Redesigning a minibinder against ribosomal protein uL14m

The starting design was a helical minibinder of 63 residues. It laid its first two helices, and the loop between them, across the strands and lysine-rich loops of its target, the large ribosomal subunit protein uL14m from Dictyostelium.

The target sequence was: MIIKGSNFSVMDNSGARKVQCIQTLEGKKPTSLLRVGDKIVVVIKKMEKRKGGKYKLKVKKSDVCYAVIVKSKQPVRRKSGIIVNAGENGVILLTKTKEPIGTRLTGVVFKEVQRTGLLKNVSISKYII

The binder began as: HRMERMIMLIKTLYEIAEHYEEKSEKEIDDHFDILAEANGMSFEVVKEMYEVLLRIYLEEKNQ

Predicted structure:
Amino acid sequence: MIIKGSNFSVMDNSGARKVQCIQTLEGKKPTSLLRVGDKIVVVIKKMEKRKGGKYKLKVKKSDVCYAVIVKSKQPVRRKSGIIVNAGENGVILLTKTKEPIGTRLTGVVFKEVQRTGLLKNVSISKYII
Amino acid sequence: HRMERMIMLIKTLYEIAEHYEEKSEKEIDDHFDILAEANGMSFEVVKEMYEVLLRIYLEEKNQ
Repeated sequence: MIIKGSNFSVMDNSGARKVQCIQTLEGKKPTSLLRVGDKIVVVIKKMEKRKGGKYKLKVKKSDVCYAVIVKSKQPVRRKSGIIVNAGENGVILLTKTKEPIGTRLTGVVFKEVQRTGLLKNVSISKYII
Repeated sequence: HRMERMIMLIKTLYEIAEHYEEKSEKEIDDHFDILAEANGMSFEVVKEMYEVLLRIYLEEKNQ
């Protein structure tokens, strides 16, 4: 189970590396019942390391934004009978209007997220499993 | 549950206050919109909570 206060790795190119879940969207689910595809509210805790200078980042440390859970350590049983889990919990970040902040995936994402429609405007990559 | 939600909100707003110089007013207001929606609160209440916390942060920083 994913719980409130859990840290997530960021699987997009928004510039964030680690975020922490601070609340569920709409307050309908306890944070202990969060699954892949759920939208949450996060705060950015760590940024990607930047070499040699400043570039324009889309997000900053301590920013509050929406996010969607795209992979989890919790095992997921698929219809095929295959059980899938990740070595870490992961999200992609969303704007205030709940659209992806990043333009491409940088890490592995569970295919169950595709049903949300959130990946339509994100560069399709080989990271979907 | 309501208590935990309020505690997390306060901690988050204080963290935003600690970094206020790094953010524009619009960026901070956008955070209030998100936090207000997530907690079922009005934008104005969240902003007022933030302003109190910012004042506290600034007083402690000047100690």

In the middle of the interface, binder I34 rested against target V41, V64, C65, Y66 and K96, while binder M8 and T12 covered target I22. Around them, acidic binder side chains paired with target lysines. All structures and binding effects described here were computed, and none was tested by experiment. Each step applied a few changes to the running best and was compared with it.

The first step combined E22R and L35V. Binder E22, in the first helix, hydrogen-bonded through its backbone to target K60, and L35, in the second, leaned on target V64. Predicted affinity fell. Arginine kept the backbone bond, but valine hardly reached V64, and binder N39 lost its hydrogen bond to target Q23. The shorter side chain may have loosened the packing.

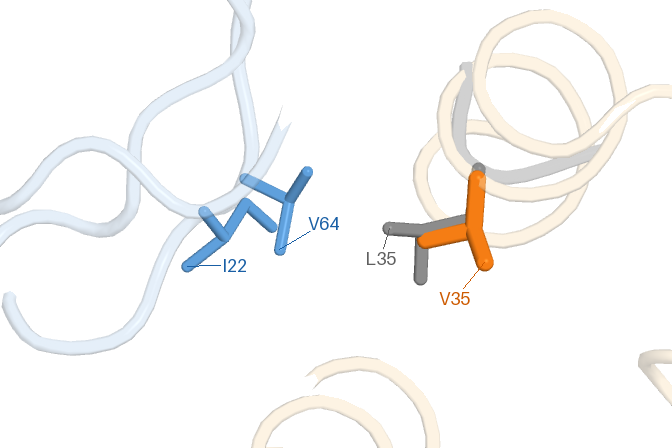
L35V near target I22 and V64, with the old side chain gray, the new one orange and target residues blue. Here and below, any dashes link polar atoms that lie close in one sampled model; the text follows the consensus of the predictions, so the two can differ.

Next came R5L, I16D and H31Q. Binder R5 lay against target Q23, I16 brushed target S62 and V64, and H31 packed and hydrogen-bonded with target D63 and V64. The calculation strongly disfavored this set. It found no reliable binding pose, so contacts could not explain the loss, although putting a charge in place of isoleucine beside the interface was one plausible cause.

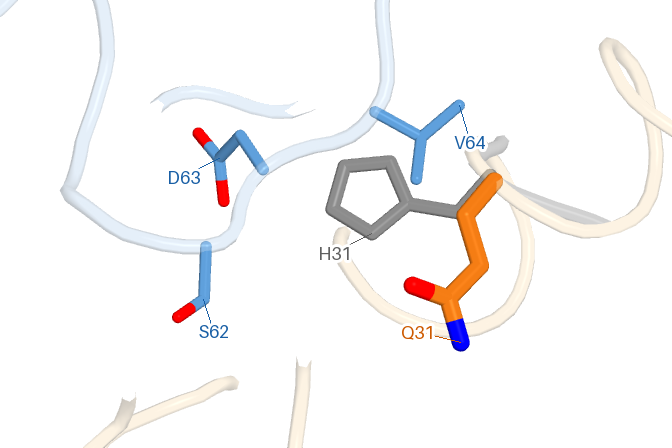
H31Q beside target S62, D63 and V64.

The third step made E4Y and D30E. Binder E4 only grazed target K4, whereas D30 formed a salt bridge with target K96. The variant scored below the running best. Tyrosine gained hydrogen bonds to the backbone of target K4 and G5, but glutamate lost hold of K96, suggesting that length mattered at position 30 as well as charge.

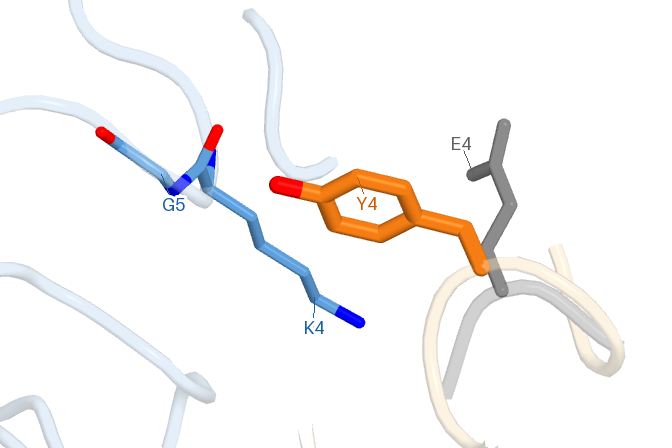
E4Y beside target K4 and G5.

H31W and E37Y both fell in the second helix, where H31 bonded to target D63 and V64, and E37 made a hydrogen bond to target Y66 and a salt bridge to target K98. Together they were predicted to be severely damaging, and the binder could not be placed with confidence. Tryptophan was perhaps too bulky, and tyrosine had no charge to offer K98.

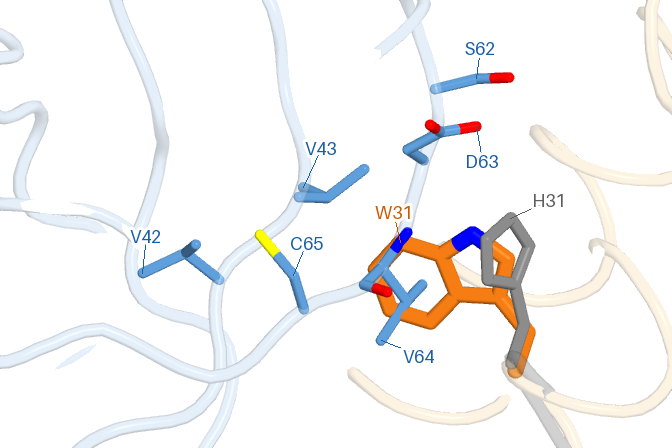
H31W, overlaid on the earlier pose, near target V43, S62, D63 and V64.

E4H and D30M revisited the light contact with target K4 and the salt bridge to target K96. These changes were predicted to impair binding. Histidine and methionine only skimmed their respective lysines, and binder I34 also lost contact with K96. As with D30E, the missing salt bridge was the likely cost.

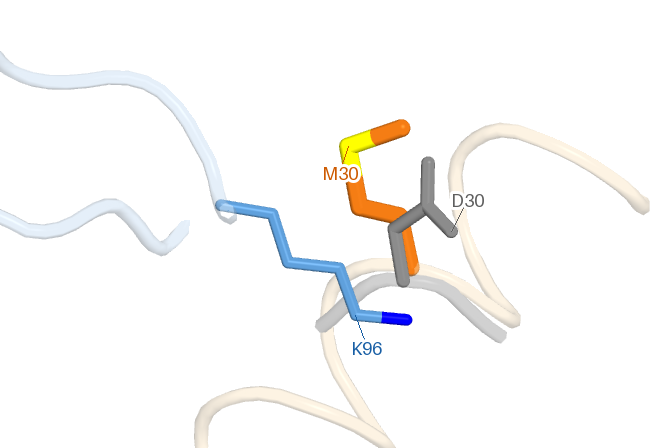
D30M beside target K96.

Then D30L and E37K replaced acids that paired with target K96 and K98. Predicted affinity fell sharply, and no dependable pose emerged. Removing two negative charges and adding a positive one probably suited these neighboring lysines poorly.

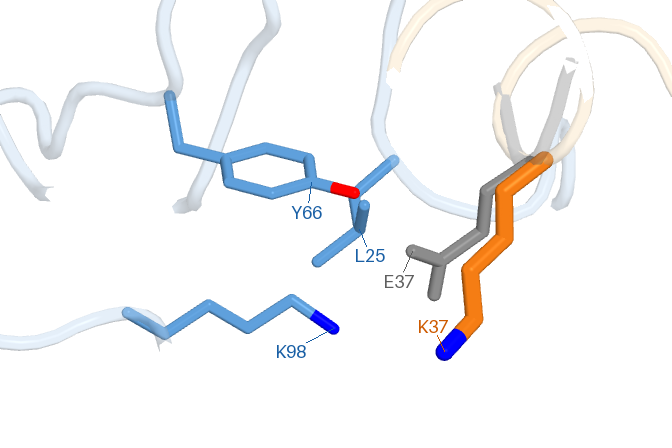
E37K, overlaid on the earlier pose, near target L25, Y66 and K98.

The seventh step brought E18Q in the first helix and E60K in the third. Neither glutamate had a lasting contact with the target. The pair was predicted to be tolerated, without a gain, and was not kept. The new residues also stayed clear of the target, presumably why these acids were dispensable.

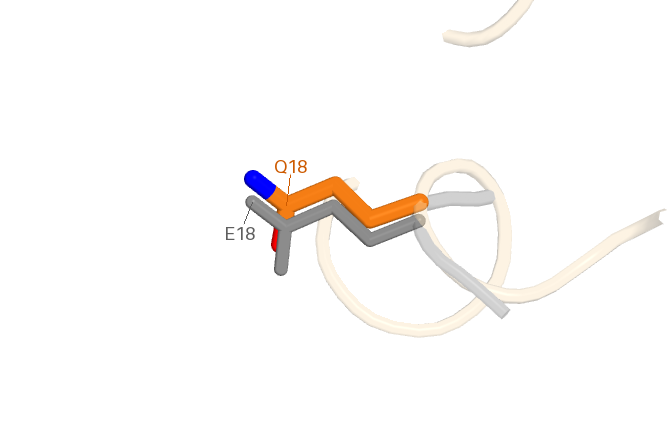
E18Q, with no target residue close enough to draw.

E15V and L35M followed. Binder E15 formed a salt bridge with target K45 and touched target S62, while L35 sat on target V64. The calculation disfavored the variant. The new side chains still met S62 and V64, but the K45 bridge disappeared, as did the contact between binder I34 and target K96. Packing alone apparently could not replace the charge pair.

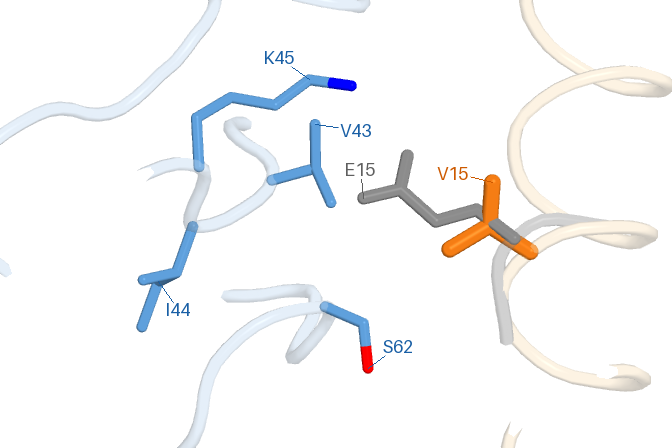
E15V near target V43, I44, K45 and S62.

With H19N and I34V, the changes reached a histidine resting on target S62 and the isoleucine at the center of the interface. This design scored below the running best. Asparagine gained a hydrogen bond to S62, but valine no longer reached target C65 or K96. The extra carbon of isoleucine may have been needed to fill that surface, though H19N could also have contributed.

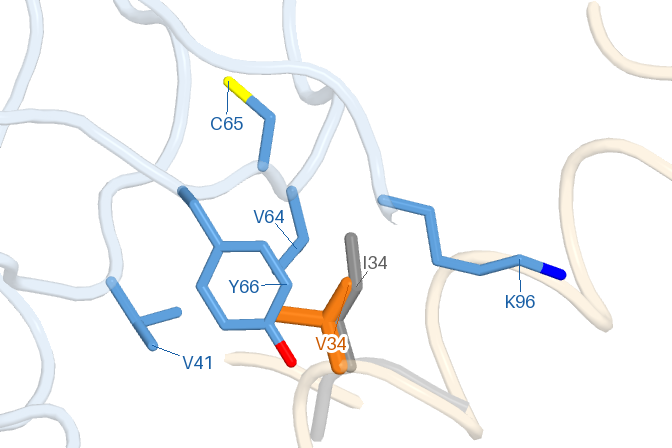
I34V among target V41, V64, C65, Y66 and K96.

The tenth step paired R5V with H31N, replacing the arginine on target Q23 and the histidine bonded to target D63 and V64. This was predicted to be advantageous, and it became the running best. Valine made only glancing contacts with target K4 and Q23. Asparagine gave up the D63 hydrogen bond but kept its packing and the bond to the V64 backbone, while binder K23 shifted its packing from target S62 to K60. A compact amide may have fitted better, or losing arginine may have eased repulsion from this basic surface; the two effects were not separated.

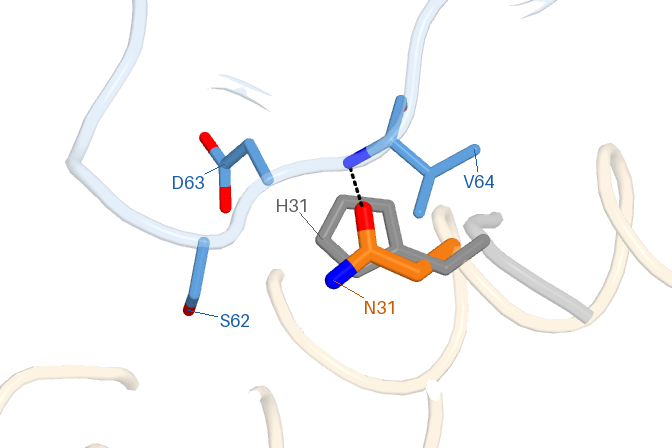
H31N beside target S62, D63 and V64.

On that new background came K23E and E37D. From the binder's loop, K23 touched target K60, hydrogen-bonded to K61 and S62, and formed a salt bridge with D63. Binder E37 engaged target Y66 and K98. Predicted affinity dropped. Glutamate at 23 lost the hydrogen bonds and set a like charge beside D63, while aspartate at 37 held Y66 but lost K98, probably for lack of reach. Either broken charge pair could have been responsible.

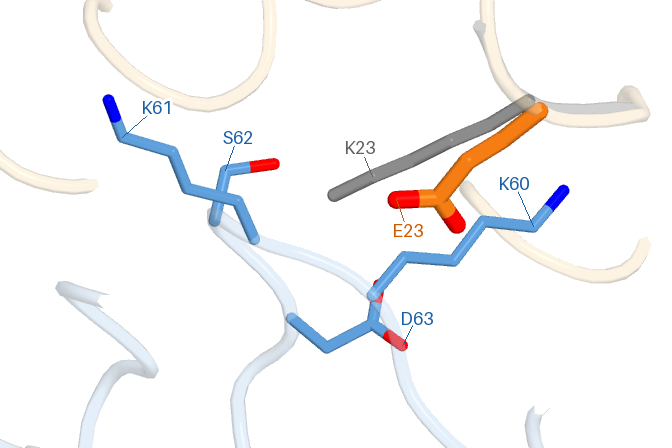
K23E beside target K60, K61, S62 and D63.

H19G and E27F altered the histidine on target S62 and a second-helix glutamate paired with target K60. They were predicted to impair binding greatly, leaving no trustworthy pose to inspect. Glycine may have weakened the first helix, and phenylalanine could not have sustained the salt bridge.

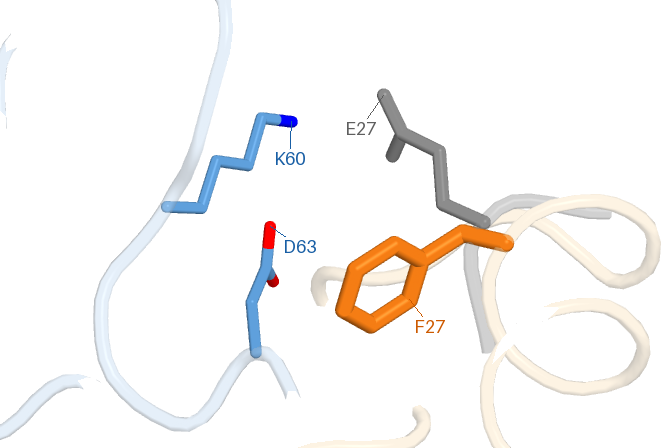
E27F near target K60 and D63.

The thirteenth step tried H19Y with E22A, at the binder's contact with target S62 and its backbone bond to target K60. The result scored far below the running best. Tyrosine packed against target K61 and S62, and binder Y20 gained a hydrogen bond to target D63. However, alanine lost the K60 bond, and binder K23 lost its contacts with K60, K61 and S62. Disturbing that loop network probably outweighed the gains.

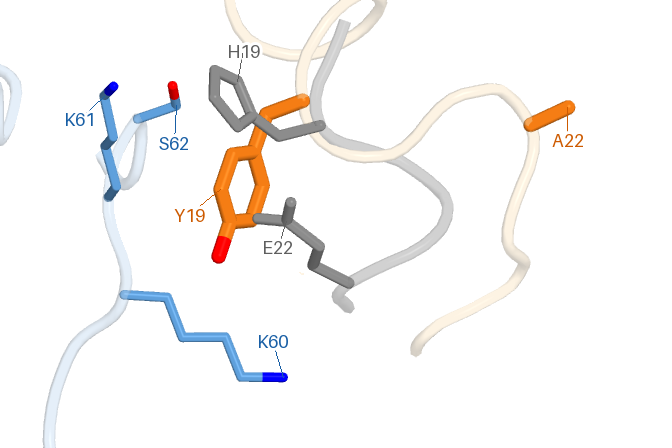
H19Y and E22A beside target K60, K61 and S62.

V5R, D29Y and N31D were then applied together. Binder V5 lightly touched target K4 and Q23, D29 had no regular partner, and N31 sat against target D63 and V64. The combination was predicted to be damaging. Arginine just brushed Q23, and tyrosine found no partner. Aspartate kept the V64 backbone bond but put a negative charge next to D63, and the contacts of binder K23 rearranged. Repulsion was a reasonable explanation, although the returning arginine may have shared the blame.

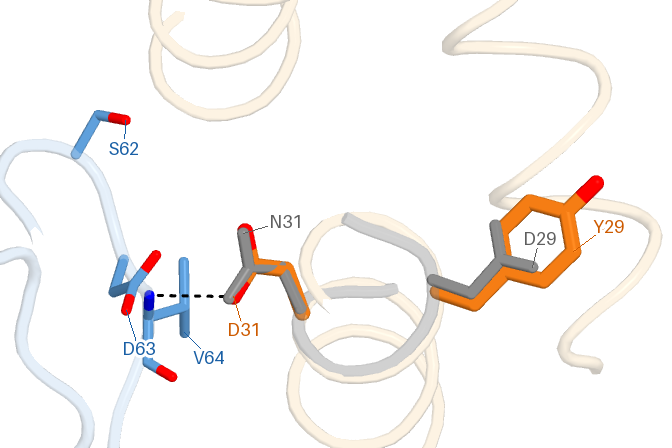
N31D and D29Y, shown with target S62, D63 and V64.

Another step introduced S24T in the loop, with V45T and E48R in the third helix. None of the old residues consistently touched the target. The calculation favored this variant, and all three changes were carried forward. The replacements made no steady target contacts either, so the interface did not explain the gain.

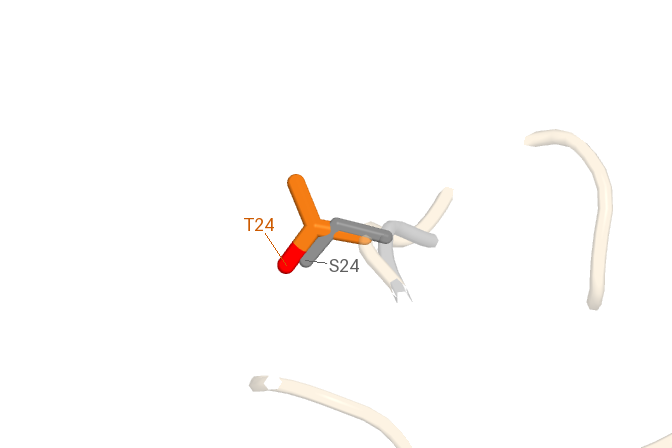
S24T, with no target residue near enough to show.

R2S and E59I lay near opposite ends of the binder's chain, where neither original residue engaged the target. Predicted affinity rose, giving a new running best. Again, no new contact accounted for it; an indirect effect on the binder's fold was one possibility.

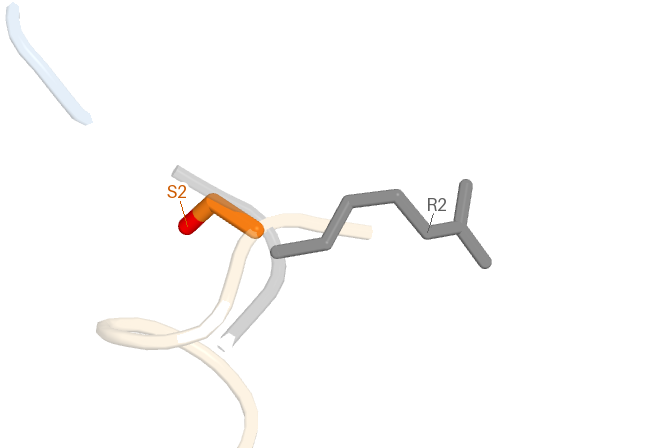
R2S, with no target residue within drawing range.

V5A and E60R changed the valine that grazed target K4 and Q23 and a glutamate away from the interface. The variant scored about level with the running best, which was retained. Alanine made the same faint contacts and arginine made no stable ones, suggesting that valine itself contributed little at position 5.

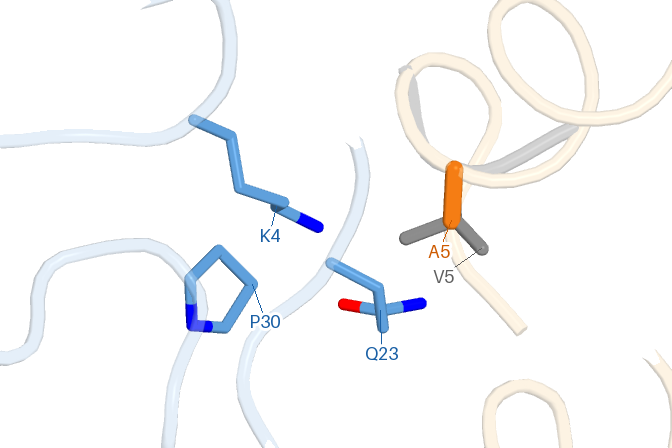
V5A near target K4, Q23 and P30.

D33V and A38S replaced a second-helix aspartate paired with target K96 and an alanine lying on target Q23. They were predicted to be tolerated but brought no advantage and were not adopted. Serine still met Q23, while the salt bridge vanished and binder T12 lost contact with target V43. Binder D30 may have been partner enough for K96.

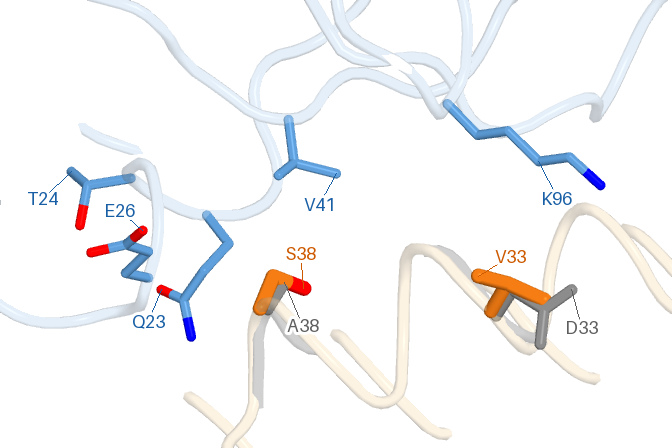
A38S and D33V, shown with target Q23, T24, E26, V41 and K96.

The best design overall therefore carried R2S, R5V, S24T, H31N, V45T, E48R and E59I. It was predicted to bind far better than the start, with a confidently modeled interface.

Its sequence was: HSMEVMIMLIKTLYEIAEHYEEKTEKEIDDNFDILAEANGMSFETVKRMYEVLLRIYLIEKNQ

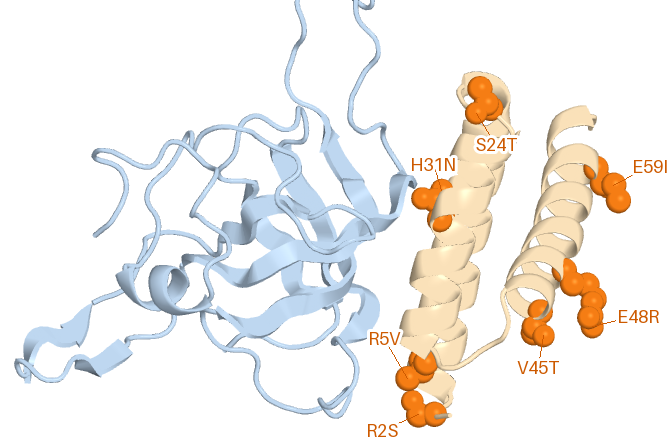
The final complex, with the target pale blue, the binder pale orange and side chains that differ from the start as orange spheres.

So what did this target want from a binder? The predictions favored a hydrophobic center, with binder I34 spanning the patch around target V41 and Y66, L35 on target V64, and M8 and T12 on target I22. Beside it they favored a compact, neutral asparagine at binder position 31, bonded to the V64 backbone, and a lysine at 23 to pair with target D63 and hold the adjoining loop, with binder H19 retained nearby. Around the rim they favored acids of suitable reach: binder E15, E27, D30 and E37, facing target K45, K60, K96 and K98 respectively. The acid at 33 appeared optional.

Because changes always came in groups, the lessons for single positions remained inferences. With that caution, the predictions argued against placing acids near target D63, stripping or resizing the main rim acids, shortening binder I34 or L35, and putting larger aromatic rings at binder positions 19 or 31.